Designing a minibinder against DinB

The site on DinB, a damage-inducible protein from Bacteroidota, poses a problem of mixed chemistry. Methionines and aromatic rings offer greasy surface, histidines sit beside them, and lysine-bearing loops expose backbone that needs hydrogen-bonding partners. A small helical binder has to meet all of these in one pose. The structures here are computed, and the effect of each mutation is inferred from how a model rates the interface, not from experiment.

Target sequence: MIKKALLGEFLHEAENTRKILKAIPDSALDWKPSEKNWTTGQLASHIAEVYNWYEPTFNQDTFDMGAYKYDKGDISKTENILAKFEENVANAQKALENSDENTYFNEWKMEMNGNILFPPSPKIQVIRGFLYNHLYHHRGELVVYLRSTGNKVPGLYGPTADDKI

Starting binder, 64 residues: SKKQQLLMFFIVEMGADSDELEELIEILDDNEGNPEAARAAVLDFAERNDFDTAEVEEAVEQYL

Modelled complex:
């Protein structure tokens, strides 16, 4: 029951994220709100990367960061960011579908080289915060980036100014 | 701990990978007990690795 609900939410929200990523013109990818902020391309790449955290979160009790590598690829073109997103989403979907919901209340932690990076916590809380809520937070930021560069933003949860004539 | 909270911020909000996190751990260990030096070193680390330094400025004030 919990797994089916999480999968349904995952599929729906991944489609919403896809819509936002597709709306990014290549010309907007280098824009940033200030010299201290990420660019649109960096933020979009990070959103795509979060889907790589599904497998170690759903299907392991300890995430070993010692081997974790983040390959952004070429973030100067939206098509490359989308390609990474689609690959990562497909893998995340498999990880979720293959997961055992009887383990969702096990403790989960993250560590690297003897350091506890994320203390033991119920896996279901980690799934909710680290994966789902985290993606929605950054996607909300990306919507602001798109509007700031004069671009249309697809409607996700209700009408936006861009959904109207 | 505050060290763990700062490491977690870099993982979750900044997308740091294992090489970047290893460097960050060394910086924090090298500046243990010296908050001003730790903050300066972390900000330099963030700039060199092209992290969102506006967010990092807030994090170092909160966790260091």
């Amino acid at each position: 029951m919990i797994k089916k609900a999480l999968l349904g939410e995952f599929l729906h929200e991944a489609e919403n994220t896809r819509k936002i990523l597709k709306a990014i013109p290549d010309s907007a990818l280098d824009w940033k709100p200030s010299e201290k902020n990420w660019t649109t391309g960096q933020l979009a790449s990070h959103i795509a990367e979060v889907y790589n955290w599904y497998e170690p979160t759903f299907n392991q009790d300890t995430f070993d960061m010692g081997a974790y590598k983040y390959d952004k690829g070429d973030i100067s073109k939206t098509e490359n960011i989308l390609a990474k997103f689609e690959e990562n989403v497909a893998n995340a979907q498999k990880a979720l579908e293959n997961s055992d919901e009887n383990t969702y209340f096990n403790e989960w932690k993250m560590e690297m080289n003897g350091n506890i990076l994320f203390p033991p916590s119920p896996k279901i809380q980690v799934i909710r915060g680290f994966l789902y809520n985290h993606l929605y937070h950054h996607r909300g930021e990306l919507v602001v980036y798109l509007r700031s560069t004069g671009n249309k933003v697809p409607g996700l949860y209700g009408p936006t100014a861009d959904d109207k004539i | 701990s505050k060290k763990q909270q700062l490491l977690m911020f870099f993982i979750v909000e900044m997308g740091a990978d294992s090489d970047e996190l290893e460097e960050l751990i060394e910086i924090l260990d090298d500046n243990e007990g010296n908050p001003e030096a730790a903050r300066a070193a972390v900000l330099d680390f963030a700039e060199r690795n092209d992290f969102d330094t506006a967010e990092v400025e807030e994090a170092v004030e909160q966790y260091l």

Each trial mutates the parent, the best binder so far, and is compared with it.

The first trial changes methionine 14 to glutamine and serine 18 to glycine. Met14 only grazes the target's Trp38 and His46, while Ser18 rests on target Gly66 and hydrogen-bonds to Tyr68 and Lys69. The variant scores about level with the parent, which stays. Gln14 is just as peripheral, and Gly18 keeps the backbone bond to Tyr68, suggesting that the serine hydroxyl is dispensable here.

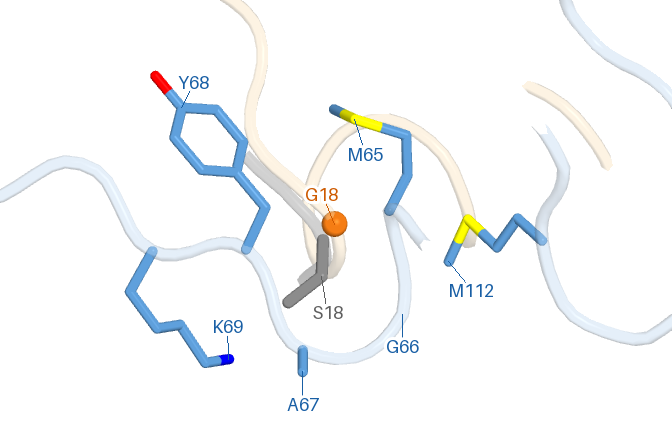
Serine 18 to glycine near target Gly66, Tyr68 and Lys69, with the old side chain gray, the new one orange and target residues blue. The close-ups each come from a single predicted structure, whose polar contacts are dashed; the description keeps to bonds found in a majority of the models.

The second trial takes glutamine 4 to arginine. Gln4, in the binder's first helix, hydrogen-bonds to the backbone of target Ile116. This variant is predicted to bind far better and becomes the parent. Arg4 makes no lasting contact itself, but the helix is rearranged. Binder Gln5 now meets Ile116, Phe9 takes over target Met110 and Phe118 from Ile11 and Met8, and Glu13 assumes Val12's place at the target's histidines. The helix appears to have shifted by one residue, and the gain probably comes from seating an aromatic ring on the hydrophobic strands.

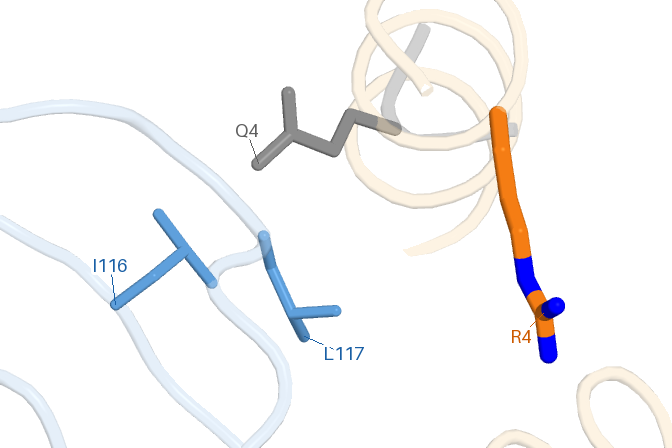
Glutamine 4 to arginine, with target Ile116 and Leu117.

Next come serine 18 to leucine and leucine 21 to tryptophan, both in the second helix. Ser18 holds the target's Tyr68 loop, and Leu21 lies against target Met65 and Met112. Computed binding drops sharply, and the pair is discarded. No reliable pose emerges; either larger side chain might crowd this surface.

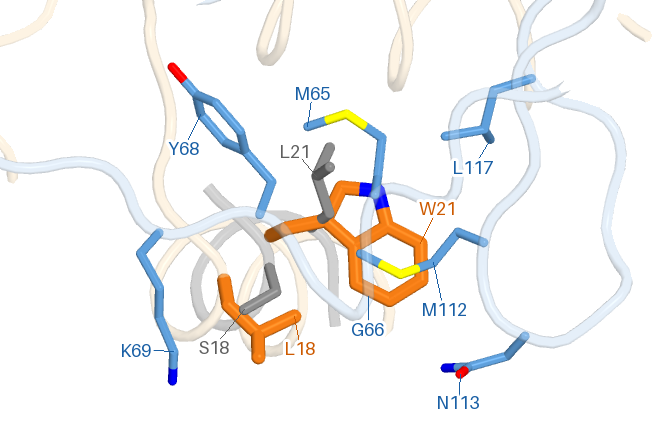
Serine 18 to leucine and leucine 21 to tryptophan, near target Met65, Tyr68 and Met112.

The fourth trial pairs glutamate 13 to tyrosine with aspartate 19 to glutamate. Glu13 leans on target Phe130 and His134 and bonds through its backbone to His46 and His134; Asp19 forms a salt bridge with target Lys69. The variant scores far below the parent, and its placement is uncertain. A ring may fit poorly among the histidines, though the longer acid could also be responsible.

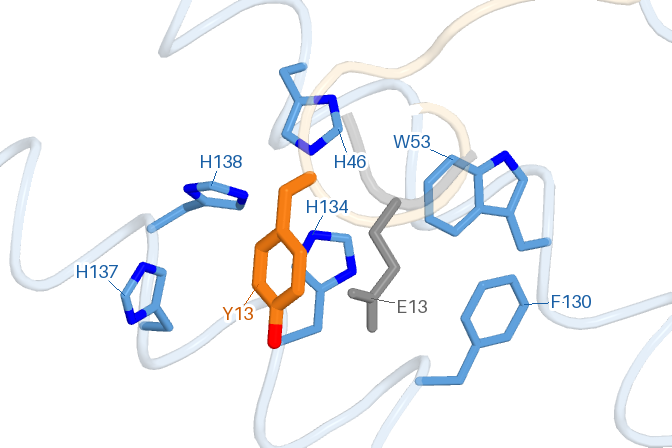
Glutamate 13 to tyrosine, with target His46, Phe130 and His134.

Serine 18 to methionine is then tried with aspartate 52 to methionine. Ser18 sits against the Tyr68 loop, and Asp52 hydrogen-bonds to target Asn37 and the Trp38 backbone. The pair is computed to be strongly unfavorable, leaving no trustworthy pose. Methionine cannot replace those polar side-chain bonds and may be too large at 18, but the effects cannot be separated.

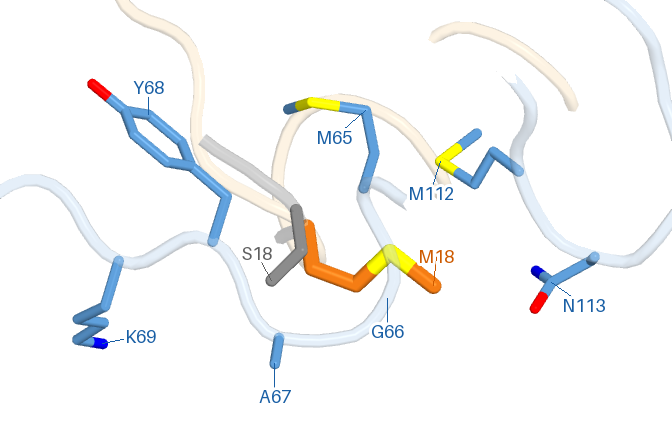
Serine 18 to methionine, with target Gly66, Tyr68 and Lys69.

The sixth trial makes valine 12 to leucine and glutamate 57 to tryptophan. Val12 nestles against target Met65, Met110 and Phe130, while Glu57, in the fourth helix, forms a salt bridge with target Lys36. Computed binding goes down steeply. Trp57 finds no stable partner, Leu12 turns to target Trp53, Phe130 and His134, and binder Met8 displaces Phe9 from Met110 and Phe118. The first helix seems to slip back, and either that or the lost salt bridge could explain the fall.

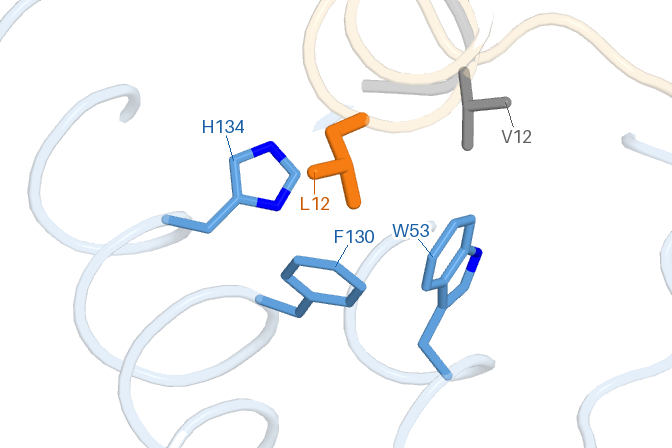
Valine 12 to leucine near target Trp53, Phe130 and His134, with the old binder laid onto the new pose.

Glutamate 13 to lysine follows, together with phenylalanine 51 to tyrosine. Glu13 lies by the target's histidines, and Phe51 only brushes target Lys36 and Trp38. The variant is predicted to bind much worse and cannot be placed with confidence. A positive charge may suit the histidines poorly, or the added hydroxyl may disturb the binder's own loop.

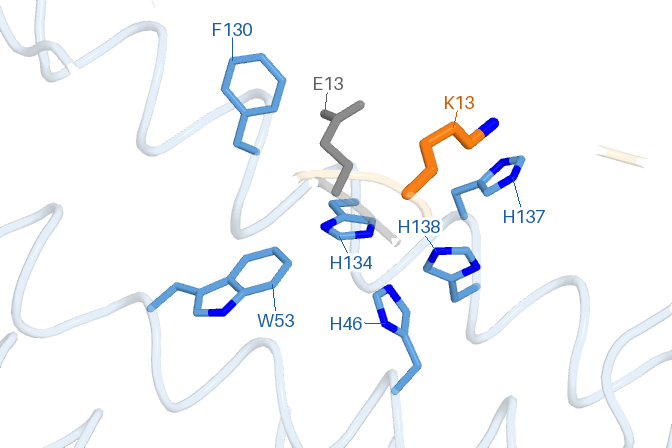
Glutamate 13 to lysine, with target His46, Phe130 and His134.

The eighth trial combines aspartate 52 to glutamate and threonine 53 to leucine. Asp52 engages target Asn37 and Trp38, while Thr53 hydrogen-bonds to the backbone of target Lys36. The variant scores above the parent and replaces it. Glu52 preserves the aspartate's contacts, and Leu53 keeps the backbone-to-backbone bond while trading threonine's side-chain bond for packing against Lys36. Covering the lysine's aliphatic stem plausibly helps, although neither mutation is tested alone.

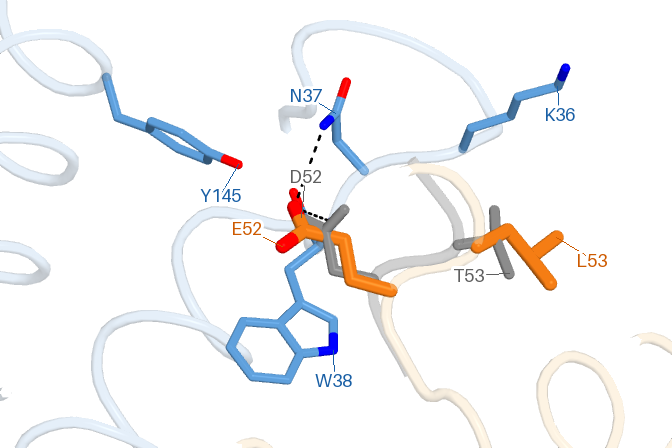
Aspartate 52 to glutamate and threonine 53 to leucine, with target Lys36, Asn37 and Trp38.

The ninth trial is methionine 14 to leucine. In this parent, Met14 rests against target Trp38. The mutation is computed to be highly unfavorable. Leu14 scarcely reaches Trp38 or His46, binder Gln5 lets go of target Ile116, and Phe9 yields Met110 to Ile11. Met14 may help hold the shifted helix, which would explain why glutamine was tolerated before the shift.

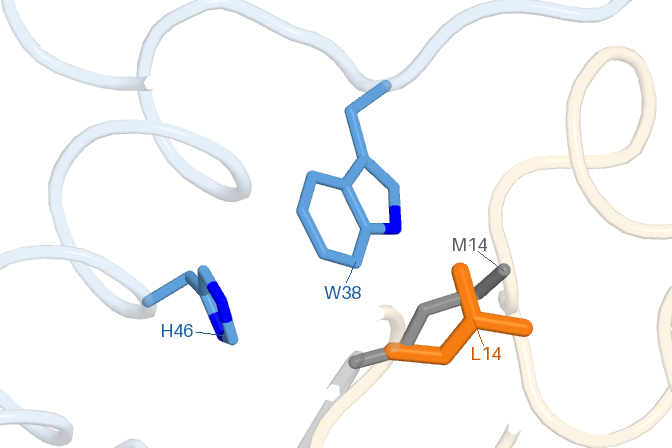
Methionine 14 to leucine, with target Trp38 and His46.

Methionine 14 to leucine is then combined with leucine 21 to methionine, changing the residues that touch target Trp38 and the Met65 and Met112 pair, respectively. The variant scores far below the parent. Met21 extends to target Leu117, but Leu14 hardly meets Trp38 and Gln5 again leaves Ile116. Leu14 probably accounts for the loss, given its effect alone.

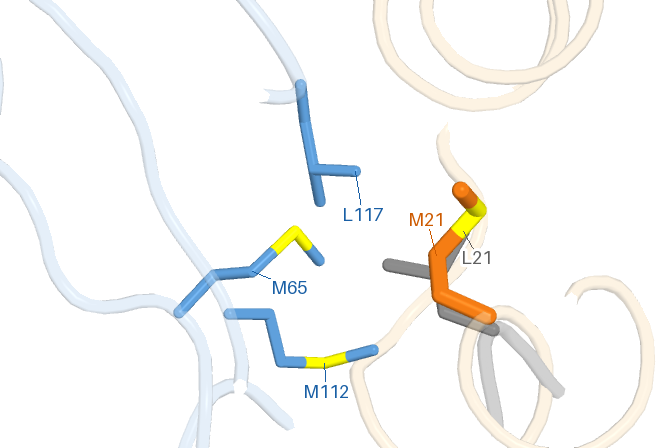
Leucine 21 to methionine, with target Met65, Met112 and Leu117.

The eleventh trial makes alanine 16 to tryptophan and aspartate 17 to tyrosine, in the loop after the first helix. Ala16 skims target Met65 and Tyr68, and Asp17 lies against Tyr68 and Lys69. Computed binding falls a long way, with no dependable pose. The rings may overfill this turn, and tyrosine also removes a negative charge beside Lys69.

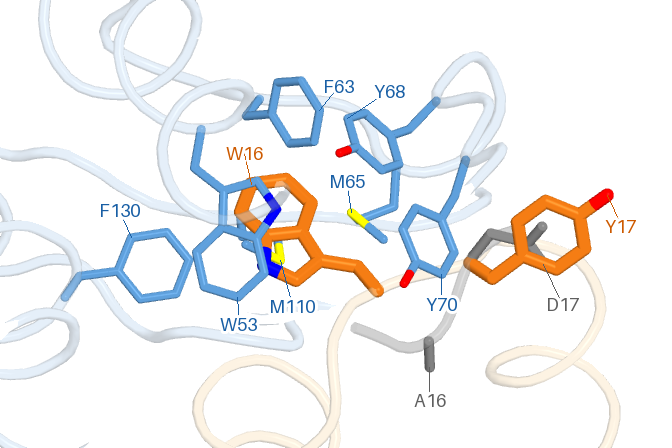
Alanine 16 to tryptophan and aspartate 17 to tyrosine, near target Met65, Tyr68 and Tyr70.

Glutamate 22 to tryptophan comes next. Glu22 lies along target Met112 and hydrogen-bonds to Asn113. The variant is predicted to bind far worse. Its pose is unresolved, so the reason is tentative, but a bulky indole is a poor substitute for a flexible acid beside an asparagine.

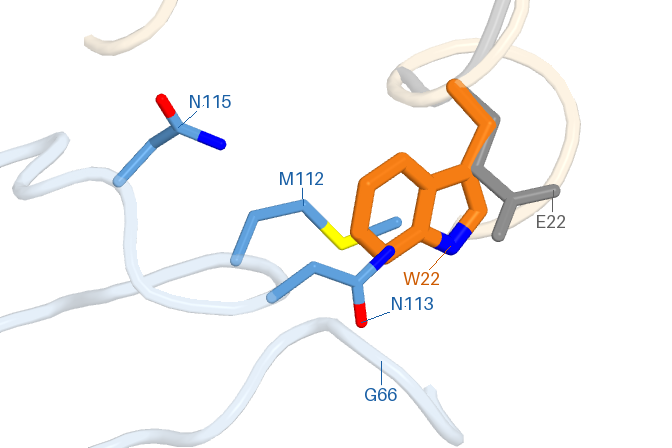
Glutamate 22 to tryptophan near target Met112 and Asn113, with the variant laid onto the parent's pose.

The thirteenth trial is glutamate 13 to glutamine, at a residue that touches target Phe130 and bonds through its backbone to His46. Computed binding is essentially unchanged, and the parent stays. Gln13 keeps these contacts and adds packing and a backbone bond with His134. The negative charge seems unnecessary when the shape is preserved.

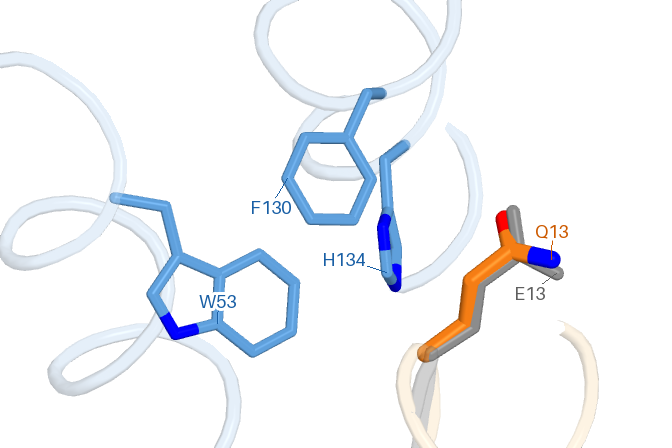
Glutamate 13 to glutamine, with target Trp53, Phe130 and His134.

Aspartate 50 to glutamate lengthens a loop residue whose backbone hydrogen-bonds to target Trp38. The variant scores about the same and is not adopted. Glu50 makes the same bond, which presumably depends little on side-chain length.

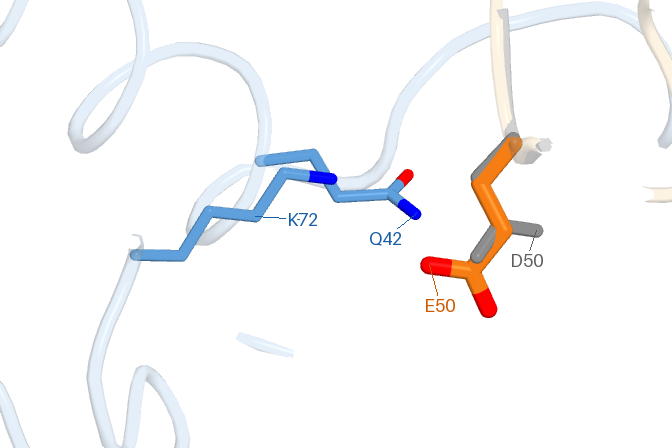
Aspartate 50 to glutamate, with target Gln42 and Lys72.

Leucine 21 to methionine is now tried alone, where the leucine meets target Met65 and Met112. It is computed to be neutral, so Leu21 remains. Met21 also reaches target Leu117, and binder Ser18 gains a bond to the Gly66 backbone, without evident benefit. Either aliphatic side chain appears adequate.

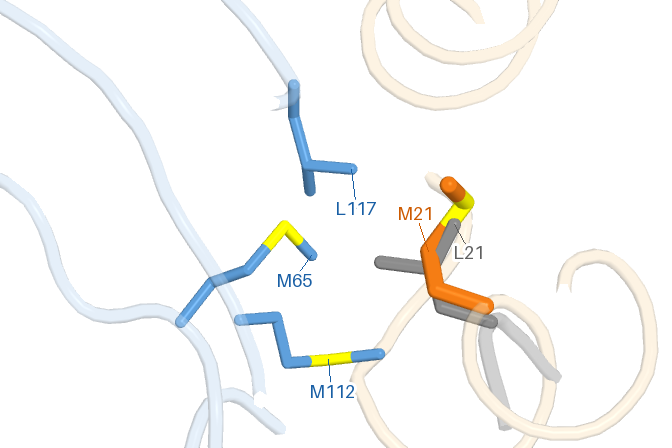
Leucine 21 to methionine on its own, with target Met65, Met112 and Leu117.

The sixteenth trial joins phenylalanine 9 to isoleucine with alanine 54 to glutamate. Phe9 spans target Met110, Phe118 and Phe130, and Ala54 meets target Lys36 through packing and a backbone bond. The variant is predicted to bind worse and is set aside. Glu54 keeps its contacts and adds a bond to target Asn37, but Ile9 retains only Phe118, while binder Gln5 and Val12 lose packing. The missing ring is the likelier cause, though it is not isolated.

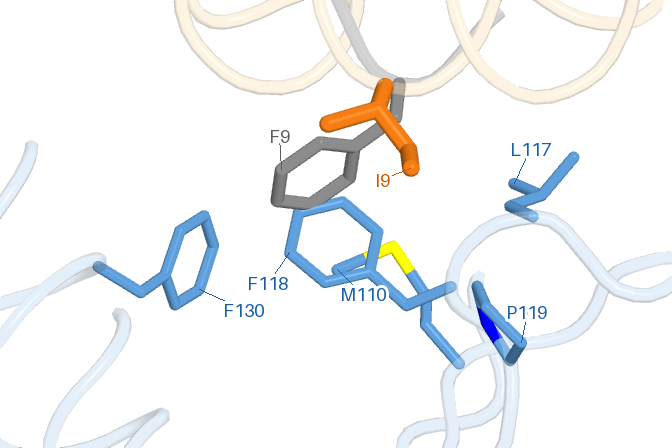
Phenylalanine 9 to isoleucine, with target Met110, Phe118 and Phe130.

The best design comes from the eighth trial and carries glutamine 4 to arginine, aspartate 52 to glutamate and threonine 53 to leucine. It is predicted to bind far better than the start, with a confidently modelled interface.

Final binder: SKKRQLLMFFIVEMGADSDELEELIEILDDNEGNPEAARAAVLDFAERNDFELAEVEEAVEQYL

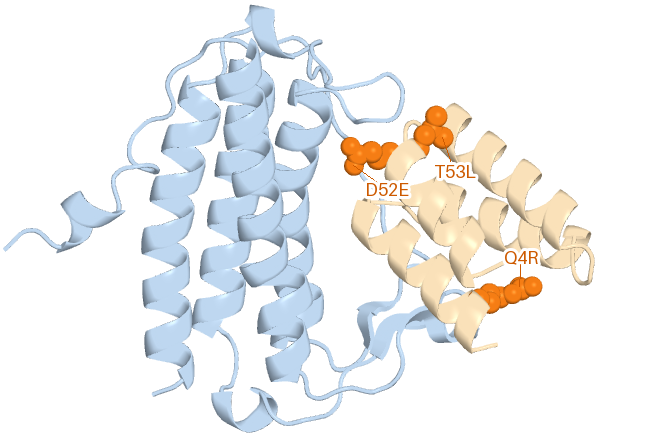
The final complex, with the target pale blue, the binder pale orange and the side chains that differ from the start as orange spheres.

Against DinB, the predictions favor a first helix that seats Phe9 on target Met110, Phe118 and Phe130, supported by Gln5, Val12 and Met14. Arg4 seems to promote that arrangement indirectly. Binder position 13 takes glutamate or glutamine by the histidines, 18 a small residue against the Tyr68 loop, and 21 leucine or methionine against the target's methionines. The favored design keeps acids at 17 and 19 near target Lys69 and at 22 near Asn113, and grips the Lys36 loop with backbone bonds, Glu52, Leu53 and Glu57. The predictions disfavor leucine at 14, tryptophan at 22 and, with less certainty because they came in pairs, bulky replacements at 13, 16 to 18, 21 and 57. Above all, they argue against mutations that unseat Phe9.